Biochemist: The target is a nucleotidyltransferase domain-containing protein from uncultured Adlercreutzia sp.

Target sequence: MAKIEKRYPLSLSDEYLDRVIDSIVGAVDTEQIYVFGSYARGEETPASDLDLYVVTDDDRGRFKCMDDIAWALMWMDMPKDVLANTVEEFNTRRKTLSAVESMVDREGVLLYG

Starting nanobody, numbered sequentially: QVQLVESGGRLVQTGGSLRLSCAASGDTFGIVSMGWFRQAPGKEREFVAAIKWNGDSTYYADSVAGRFTISRDNAKNTVALQMNSLKPEDTAIYYCAAFAFTRSGRLKDYWGQGTQVTVSS

Backbone model:
């Protein structure tokens, strides 16, 4: 079995994060997954959302991808926010200071990809 | 801005049946799925069942499959959980949850405050 490189945000177990990754990757054609926001900055509280950004070039479209990711994550018992976009949109919007993608670019922790 | 209110929890005997209901209010147009979790005393909250809001897809935890049925009424913005063949291990606070698009285009979950189900032997 090949060695798998892992990347983790600070305060969730490896097992929990692996299940999140597997759920998303099983639902849509996934290029990258980032954790951003308070979890990525180490500032989270018990009430904080886990902020997830999924980079996908799946041909079903952005909203259908987000819907399918949400369905795959229904098992999660913690607060969460999910965003998804294509590689092209991510690369364009990460250069725009007001876009959430610029925050992901600056502070995101790469979870997969 | 989705508010969820559960109802219907009560004491029932082993082998009995119970129907829970969850009413959604607020910005409900963005709801894509709803479901139920439960938490027994001293245990972690666990997934029970989910239903897609605009389709027929359902999903059940193995521990309740065949005994529980989730259903929805989009006109009333409600989801229901029919619980049959209840066992003492089904005793828990049952929470309603919803996954919904926000006005900014993010998908976010929302939670109710819970309703107590107690199954006596």
């Amino acid at each position: 079995m090949a060695k798998i490189e892992k990347r983790y945000p600070l305060s969730l177990s490896d097992e929990y994060l692996d299940r999140v990754i597997d759920s998303i990757v099983g639902a849509v054609d996934t290029e990258q997954i980032y954790v951003f926001g308070s979890y990525a900055r180490g500032e989270e509280t018990p009430a904080s959302d886990l902020d997830l950004y999924v980079v996908t070039d799946d041909d079903r479209g952005r909203f259908k991808c987000m819907d399918d990711i949400a369905w795959a994550l229904m098992w999660m018992d913690m607060p969460k926010d999910v965003l998804a976009n294509t590689v092209e949109e991510f690369n364009t919007r990460r250069k725009t200071l007001s876009a959430v993608e610029s925050m992901v670019d600056r502070e995101g922790v790469l979870l997969y990809g | 801005q989705v508010q969820l209110v559960e109802s219907g929890g009560r004491l029932v005997q082993t082998g009995g049946s119970l129907r829970l209901s969850c009413a959604a209010s607020g910005d409900t147009f963005g709801i894509v799925s709803m479901g139920w979790f439960r938490q027994a005393p001293g245990k972690e909250r666990e997934f029970v069942a989910a239903i897609k809001w605009n389709g027929d897809s359902t999903y059940y935890a193995d521990s309740v499959a065949g005994r529980f049925t989730i259903s929805r009424d989009n006109a009333k913005n409600t989801v229901a959980l029919q619980m049959n063949s209840l066992k003492p291990e089904d005793t828990a606070i049952y929470y309603c949850a919803a996954f919904a698009f926000t006005r900014s285009g993010r998908l976010k979950d929302y939670w109710g405050q819970g309703t107590q189900v107690t199954v006596s032997s």

Structural biologist: Every structure and binding outcome here is computed by a model, and none is measured.

Biochemist: The first trial is K108->D in the binder's CDR3. The lysine forms a salt bridge with target D49 and rests against D81. What happens?

Structural biologist: Predicted affinity decreases. The aspartate sits near both acidic residues, probably turning attraction into repulsion. The starting design remains the parent, the one we build on.

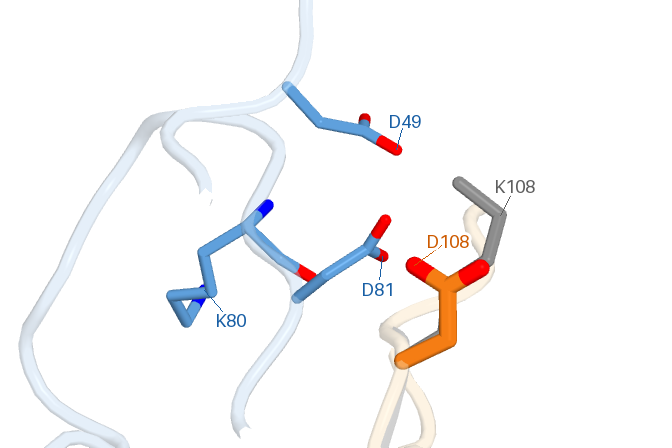
K108->D beside target D49, K80 and D81, with the old side chain gray, the new one orange and target residues blue. Throughout, dashed lines are the polar contacts of just the one model drawn; some don't hold up in repeat predictions, and the text doesn't count them.

Biochemist: What about A50->V + K52->L + L107->V? In CDR2, A50 touches target W71 and M74, and K52 touches W71. In CDR3, L107 packs against target M66, A70 and V82.

Structural biologist: The variant is predicted to bind far worse and is dropped. The model finds no reliable placement for it, so I can't single out a culprit.

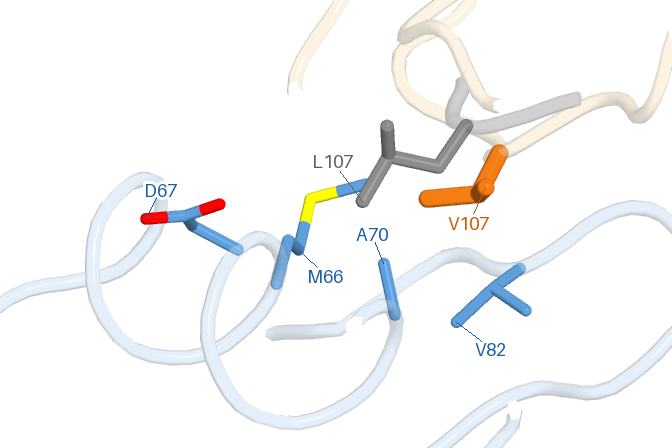
L107->V overlaid on the parent's pose, with target M66, D67, A70 and V82.

Biochemist: Next is D109->L. This CDR3 aspartate touches target P79 and binds K80 through a salt bridge and a hydrogen bond to its backbone.

Structural biologist: The modelled interaction gets weaker, so aspartate stays. Leucine packs against K80, and their backbones hydrogen-bond, but the lost charge pairing is the likely cost.

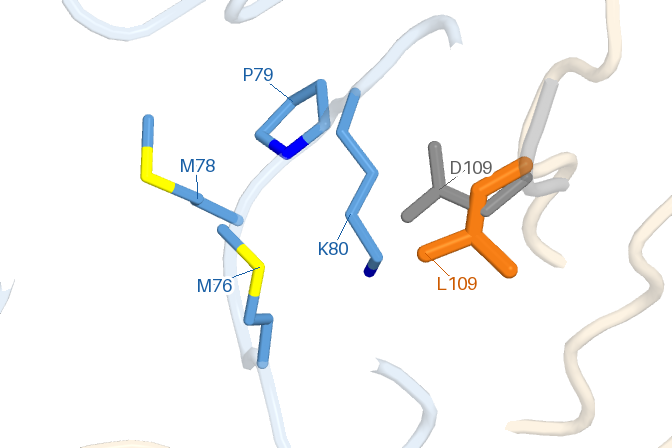
D109->L with target M76, M78, P79 and K80.

Biochemist: And R106->W, also in CDR3? The arginine forms salt bridges with target D51 and D81 and lies against L83.

Structural biologist: It is predicted to improve binding and becomes the parent. Tryptophan packs against target F36, D81, L83 and V100, while binder K108 picks up a salt bridge with D81. Covering that hydrophobic patch seems worth more than arginine's charge.

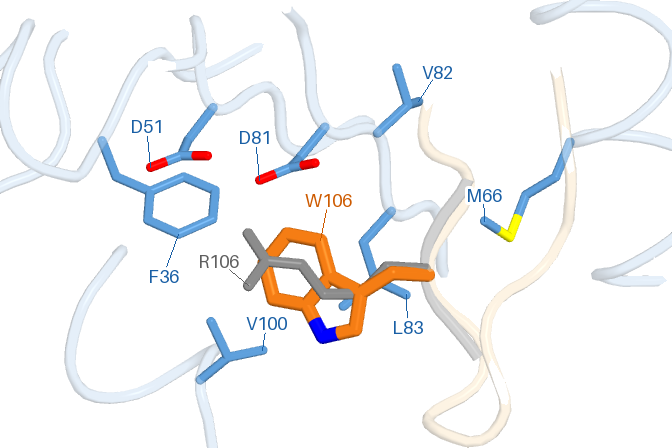
R106->W among target F36, D51, D81, L83 and V100.

Biochemist: Now W106->R + K108->S + D109->A. These give up tryptophan's packing, lysine's bridges to target D49 and D81, and aspartate's bridge to target K80.

Structural biologist: Predicted affinity decreases sharply, and we keep the parent. Arginine regains its bridges, serine hydrogen-bonds to D81, and alanine still touches K80. Reduced packing and the lost charge pairs at 108 and 109 may all contribute.

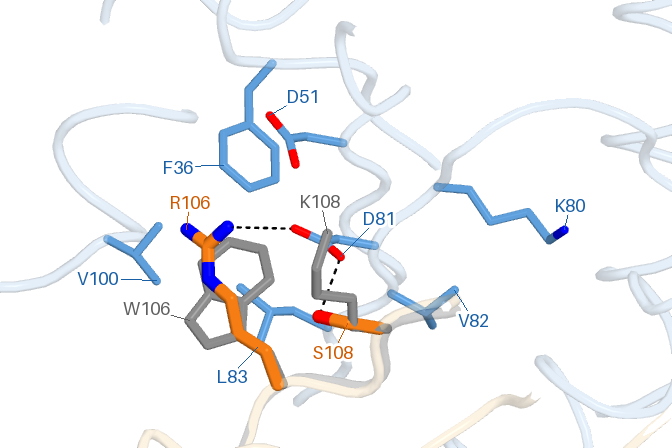
W106->R + K108->S near target F36, D51, D81 and L83.

Biochemist: How about I51->L + S57->N + F101->M? In CDR2, I51 only grazes target W71, while S57 rests on it. In CDR3, F101 packs against target F63 and M66.

Structural biologist: Predicted binding is essentially unchanged, so the parent stands. Each replacement keeps the same partners, which suggests methionine can supply the hydrophobic contact at 101.

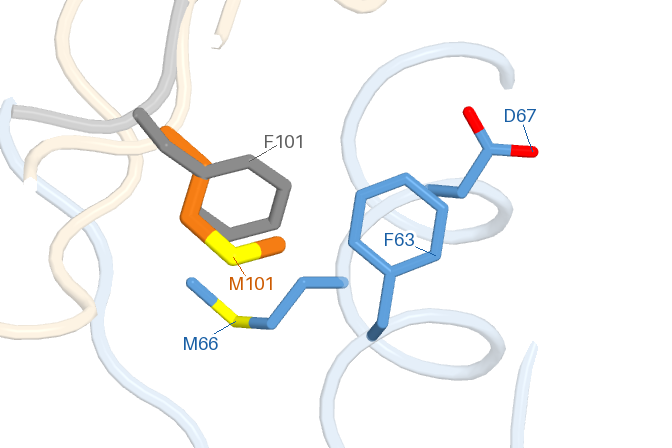
F101->M beside target F63, M66 and D67.

Biochemist: Take L107->M alone. Besides packing against target M66, A70 and V82, the leucine makes a backbone hydrogen bond with V82.

Structural biologist: It underperforms in silico, and leucine stays. Methionine retains all those contacts, so they don't explain the result. Perhaps a branched, less flexible side chain fits better.

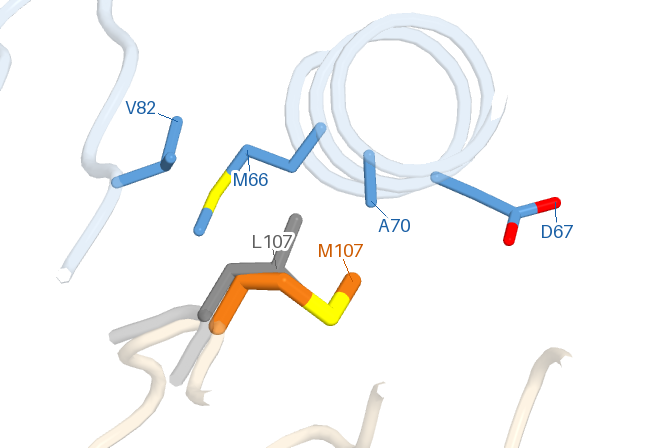
L107->M with target M66, D67, A70 and V82.

Biochemist: In CDR1, S33->G removes a side chain that lies against target W71. Does it matter?

Structural biologist: The modelled interaction is about as strong, and the parent stays. Glycine just brushes target M74. Binder F101 and W106 lose some packing while hydrogen bonds appear elsewhere, so serine's own contact looks dispensable.

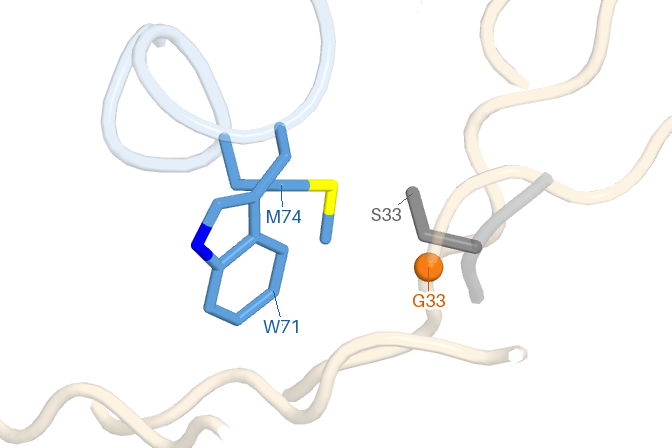
S33->G near target W71 and M74.

Biochemist: Then F99->W + K108->R + D109->L, all in CDR3. F99 touches target A70 and K80, K108 pairs with target D49 and D81, and D109 pairs with K80.

Structural biologist: The combination is predicted to impair binding and is set aside. Tryptophan adds contacts with target M74 and V82 and hydrogen-bonds to A70's backbone, but the D49 and K80 bridges disappear. D109->L was already unfavorable alone, so I can't judge the other changes.

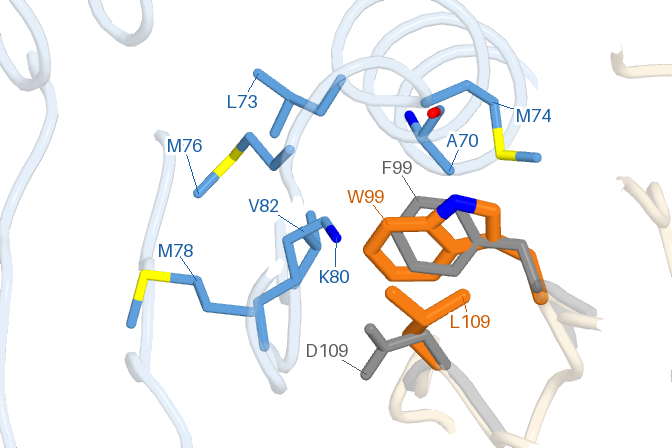
F99->W + D109->L with target A70, M74, K80 and V82.

Biochemist: What of S33->K + S57->M + L107->A? Both serines touch target W71, and the leucine sits against target M66, A70 and V82.

Structural biologist: The modelled interaction gets much weaker, and the parent is kept. No dependable pose emerges. Stripping away leucine's packing or crowding W71 could be responsible, but this trial can't separate them.

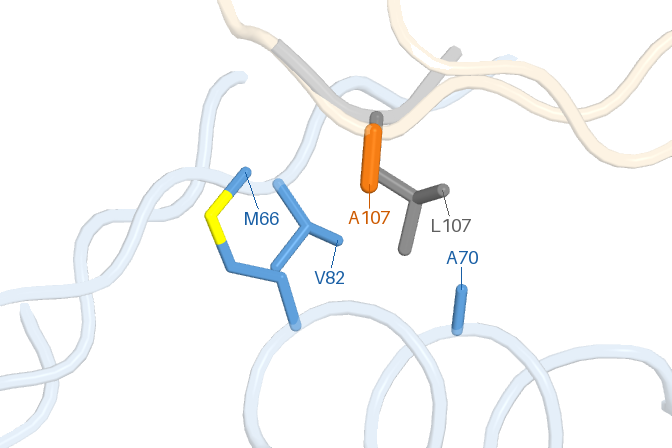
L107->A with target M66, A70 and V82.

Biochemist: Next comes K52->R. The lysine rests on target W71, near the like-charged target K64.

Structural biologist: Predicted affinity increases, and this is the new parent. Arginine keeps those neighbors and forms salt bridges with target D67 and D68. Its broad, flat charged group probably spans the acidic pair better than lysine can.

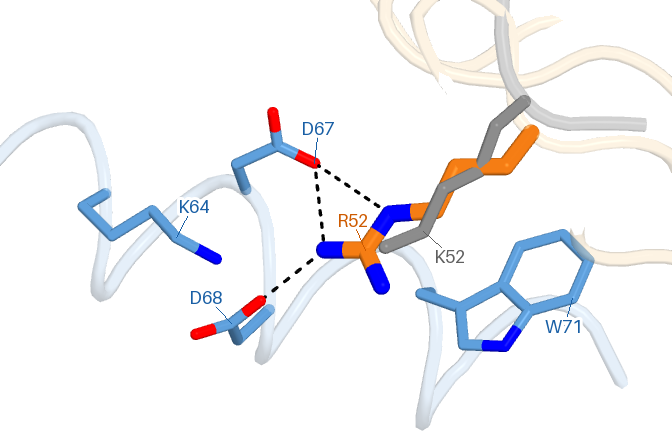
K52->R with target K64, D67, D68 and W71.

Biochemist: And F99->L? In this parent, the phenylalanine packs against target A70, L73, M74 and K80.

Structural biologist: It performs about equally in silico, so it isn't adopted here. Leucine loses L73 but keeps the rest, suggesting that this spot doesn't require an aromatic ring.

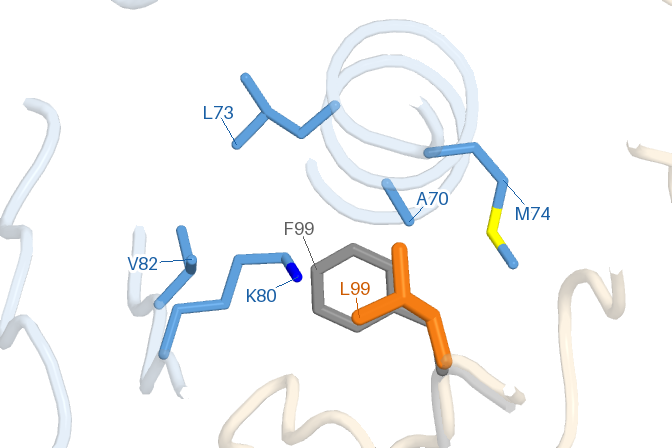
F99->L among target A70, L73, M74, K80 and V82.

Biochemist: F101->L makes the same swap at the residue touching target F63 and M66.

Structural biologist: Predicted affinity holds steady, and the parent is unchanged. Leucine reaches both partners, as methionine did, so hydrophobic bulk appears sufficient.

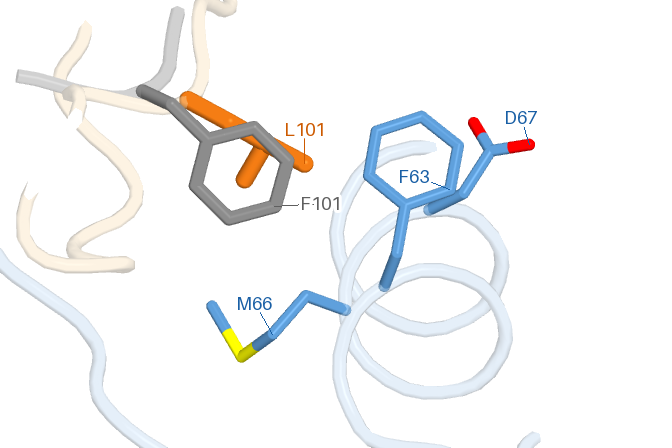
F101->L beside target F63, M66 and D67.

Biochemist: What about F101->P, replacing that same contact with F63 and M66?

Structural biologist: It is predicted to bind far worse, so phenylalanine stays. Proline makes no consistent contact with the target, and the backbone hydrogen bond between binder D109 and target K80 goes too. Proline is probably too short, and its constrained backbone may distort CDR3.

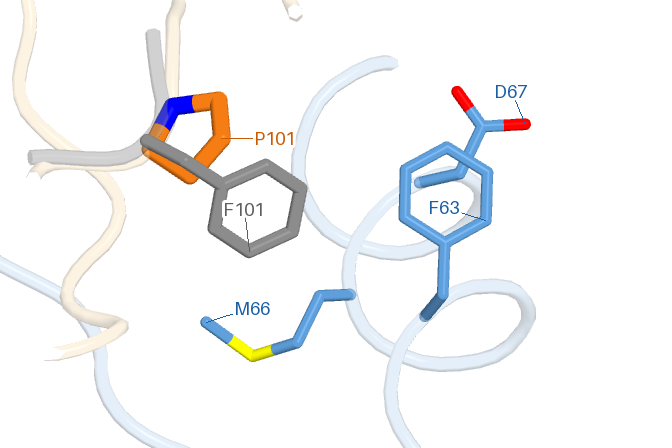
F101->P near target F63, M66 and D67.

Biochemist: Now V32->S + S57->D + F99->L. V32, in CDR1, lies against target D67, S57 touches target W71, and F99 covers target A70, L73, M74 and K80.

Structural biologist: This variant outperforms the parent in silico and replaces it. Serine hydrogen-bonds to D67, while aspartate and leucine keep their predecessors' partners. F99->L was neutral alone, and a hydroxyl suits an acidic neighbor better than valine does. That makes S32 a plausible contributor, though it isn't isolated.

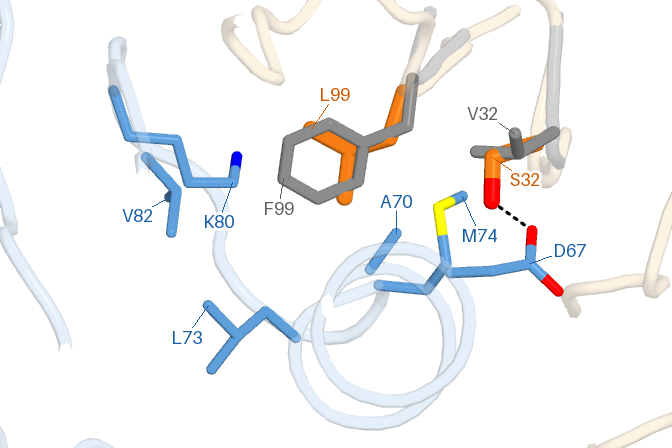
F99->L + V32->S with target D67, A70, L73, M74 and K80.

Biochemist: How does S33->R fare? The serine now touches target M74.

Structural biologist: It is predicted to impair binding, so serine remains. Arginine contacts target W71 and M74 but gains no salt bridge, and binder L99 loses M74. Since glycine was tolerated, a long, charged side chain probably crowds this hydrophobic surface.

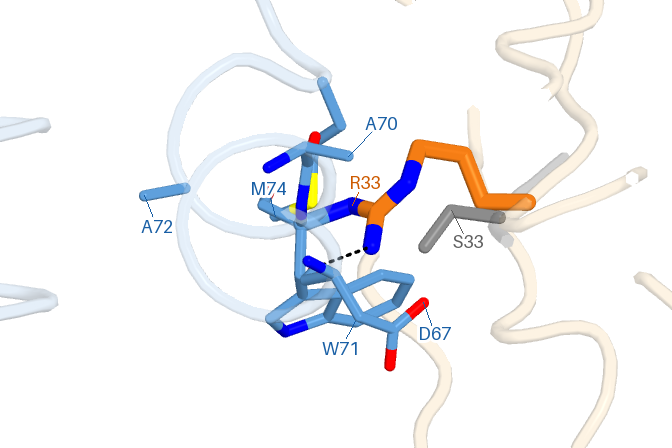
S33->R near target D67, A70, W71 and M74.

Biochemist: Then K108->W, replacing the lysine that bridges target D49 and D81.

Structural biologist: Predicted affinity decreases steeply, and lysine stays. The binder shifts, with tryptophan landing on target M74 and framework F37 leaving target W75 and M76. Together with the aspartate result, this suggests that positive charge here helps anchor the pose.

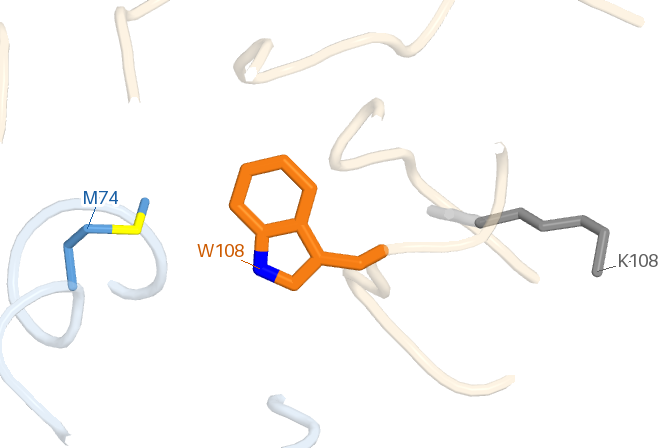
K108->W with target M74, the old binder overlaid on the new pose.

Biochemist: And D57->N? The aspartate rests against target W71.

Structural biologist: The modelled interaction hardly changes, and we retain the parent. Asparagine touches W71 too, so the negative charge at 57 seems unimportant.

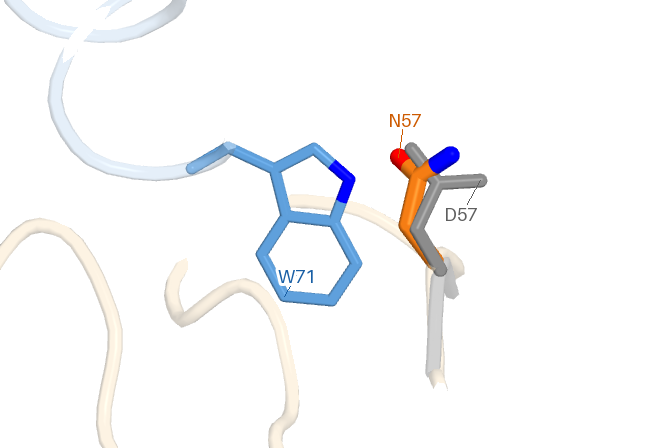
D57->N beside target W71.

Biochemist: What about R52->Y + S104->D + G105->W? R52 bridges target D67 and D68 and lies on W71. In CDR3, S104 skims target R62, and G105's backbone hydrogen-bonds to it.

Structural biologist: The variant is predicted to bind much worse and is discarded. Tyrosine touches W71 and hydrogen-bonds to D67 but cannot form salt bridges. Aspartate finds no stable partner, and tryptophan packs against target F63 without the bond to R62. Losing arginine's charge is a likely factor, though the changes aren't separated.

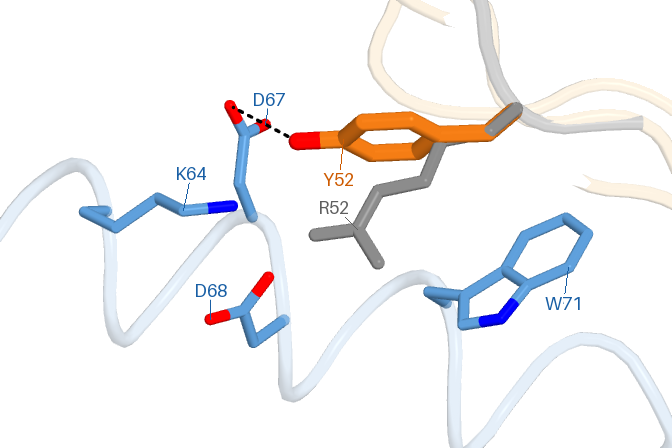
R52->Y with target K64, D67, D68 and W71.

Biochemist: Which design comes out best overall?

Structural biologist: The one carrying V32->S + K52->R + S57->D + F99->L + R106->W. It is predicted to bind far better than the starting nanobody, and the model is confident of its interface.

Final sequence: QVQLVESGGRLVQTGGSLRLSCAASGDTFGISSMGWFRQAPGKEREFVAAIRWNGDDTYYADSVAGRFTISRDNAKNTVALQMNSLKPEDTAIYYCAALAFTRSGWLKDYWGQGTQVTVSS

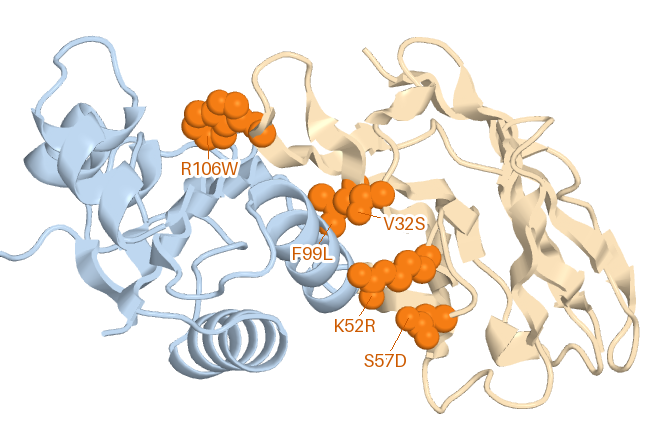
The final complex, with the target pale blue, the binder pale orange and side chains that differ from the start as orange spheres.

Biochemist: So what does this target want from a binder?

Structural biologist: The predictions favor hydrophobic packing in CDR3, flanked by well-placed charges. Binder position 106 does best with tryptophan against target F36, L83 and V100. At 107, leucine is preferred to methionine against target M66, A70 and V82. Positions 99 and 101 accept either phenylalanine or leucine.

Among charges, they favor binder R52 facing target D67 and D68, K108 facing D49 and D81, and D109 facing K80. Small residues suit 32 and 33, with serine at 32 offering target D67 a hydrogen bond, while 57 accepts several small polar ones. Framework F37, R45, F47 and W111 cover the target's loop from M74 to D77, though no trial tests them.

The predictions argue against proline at 101, arginine at 33, aspartate or tryptophan at 108, and trading the charge at 109 for leucine. Combinations that shrink L107 also fare badly in the model, although its share of that loss is uncertain.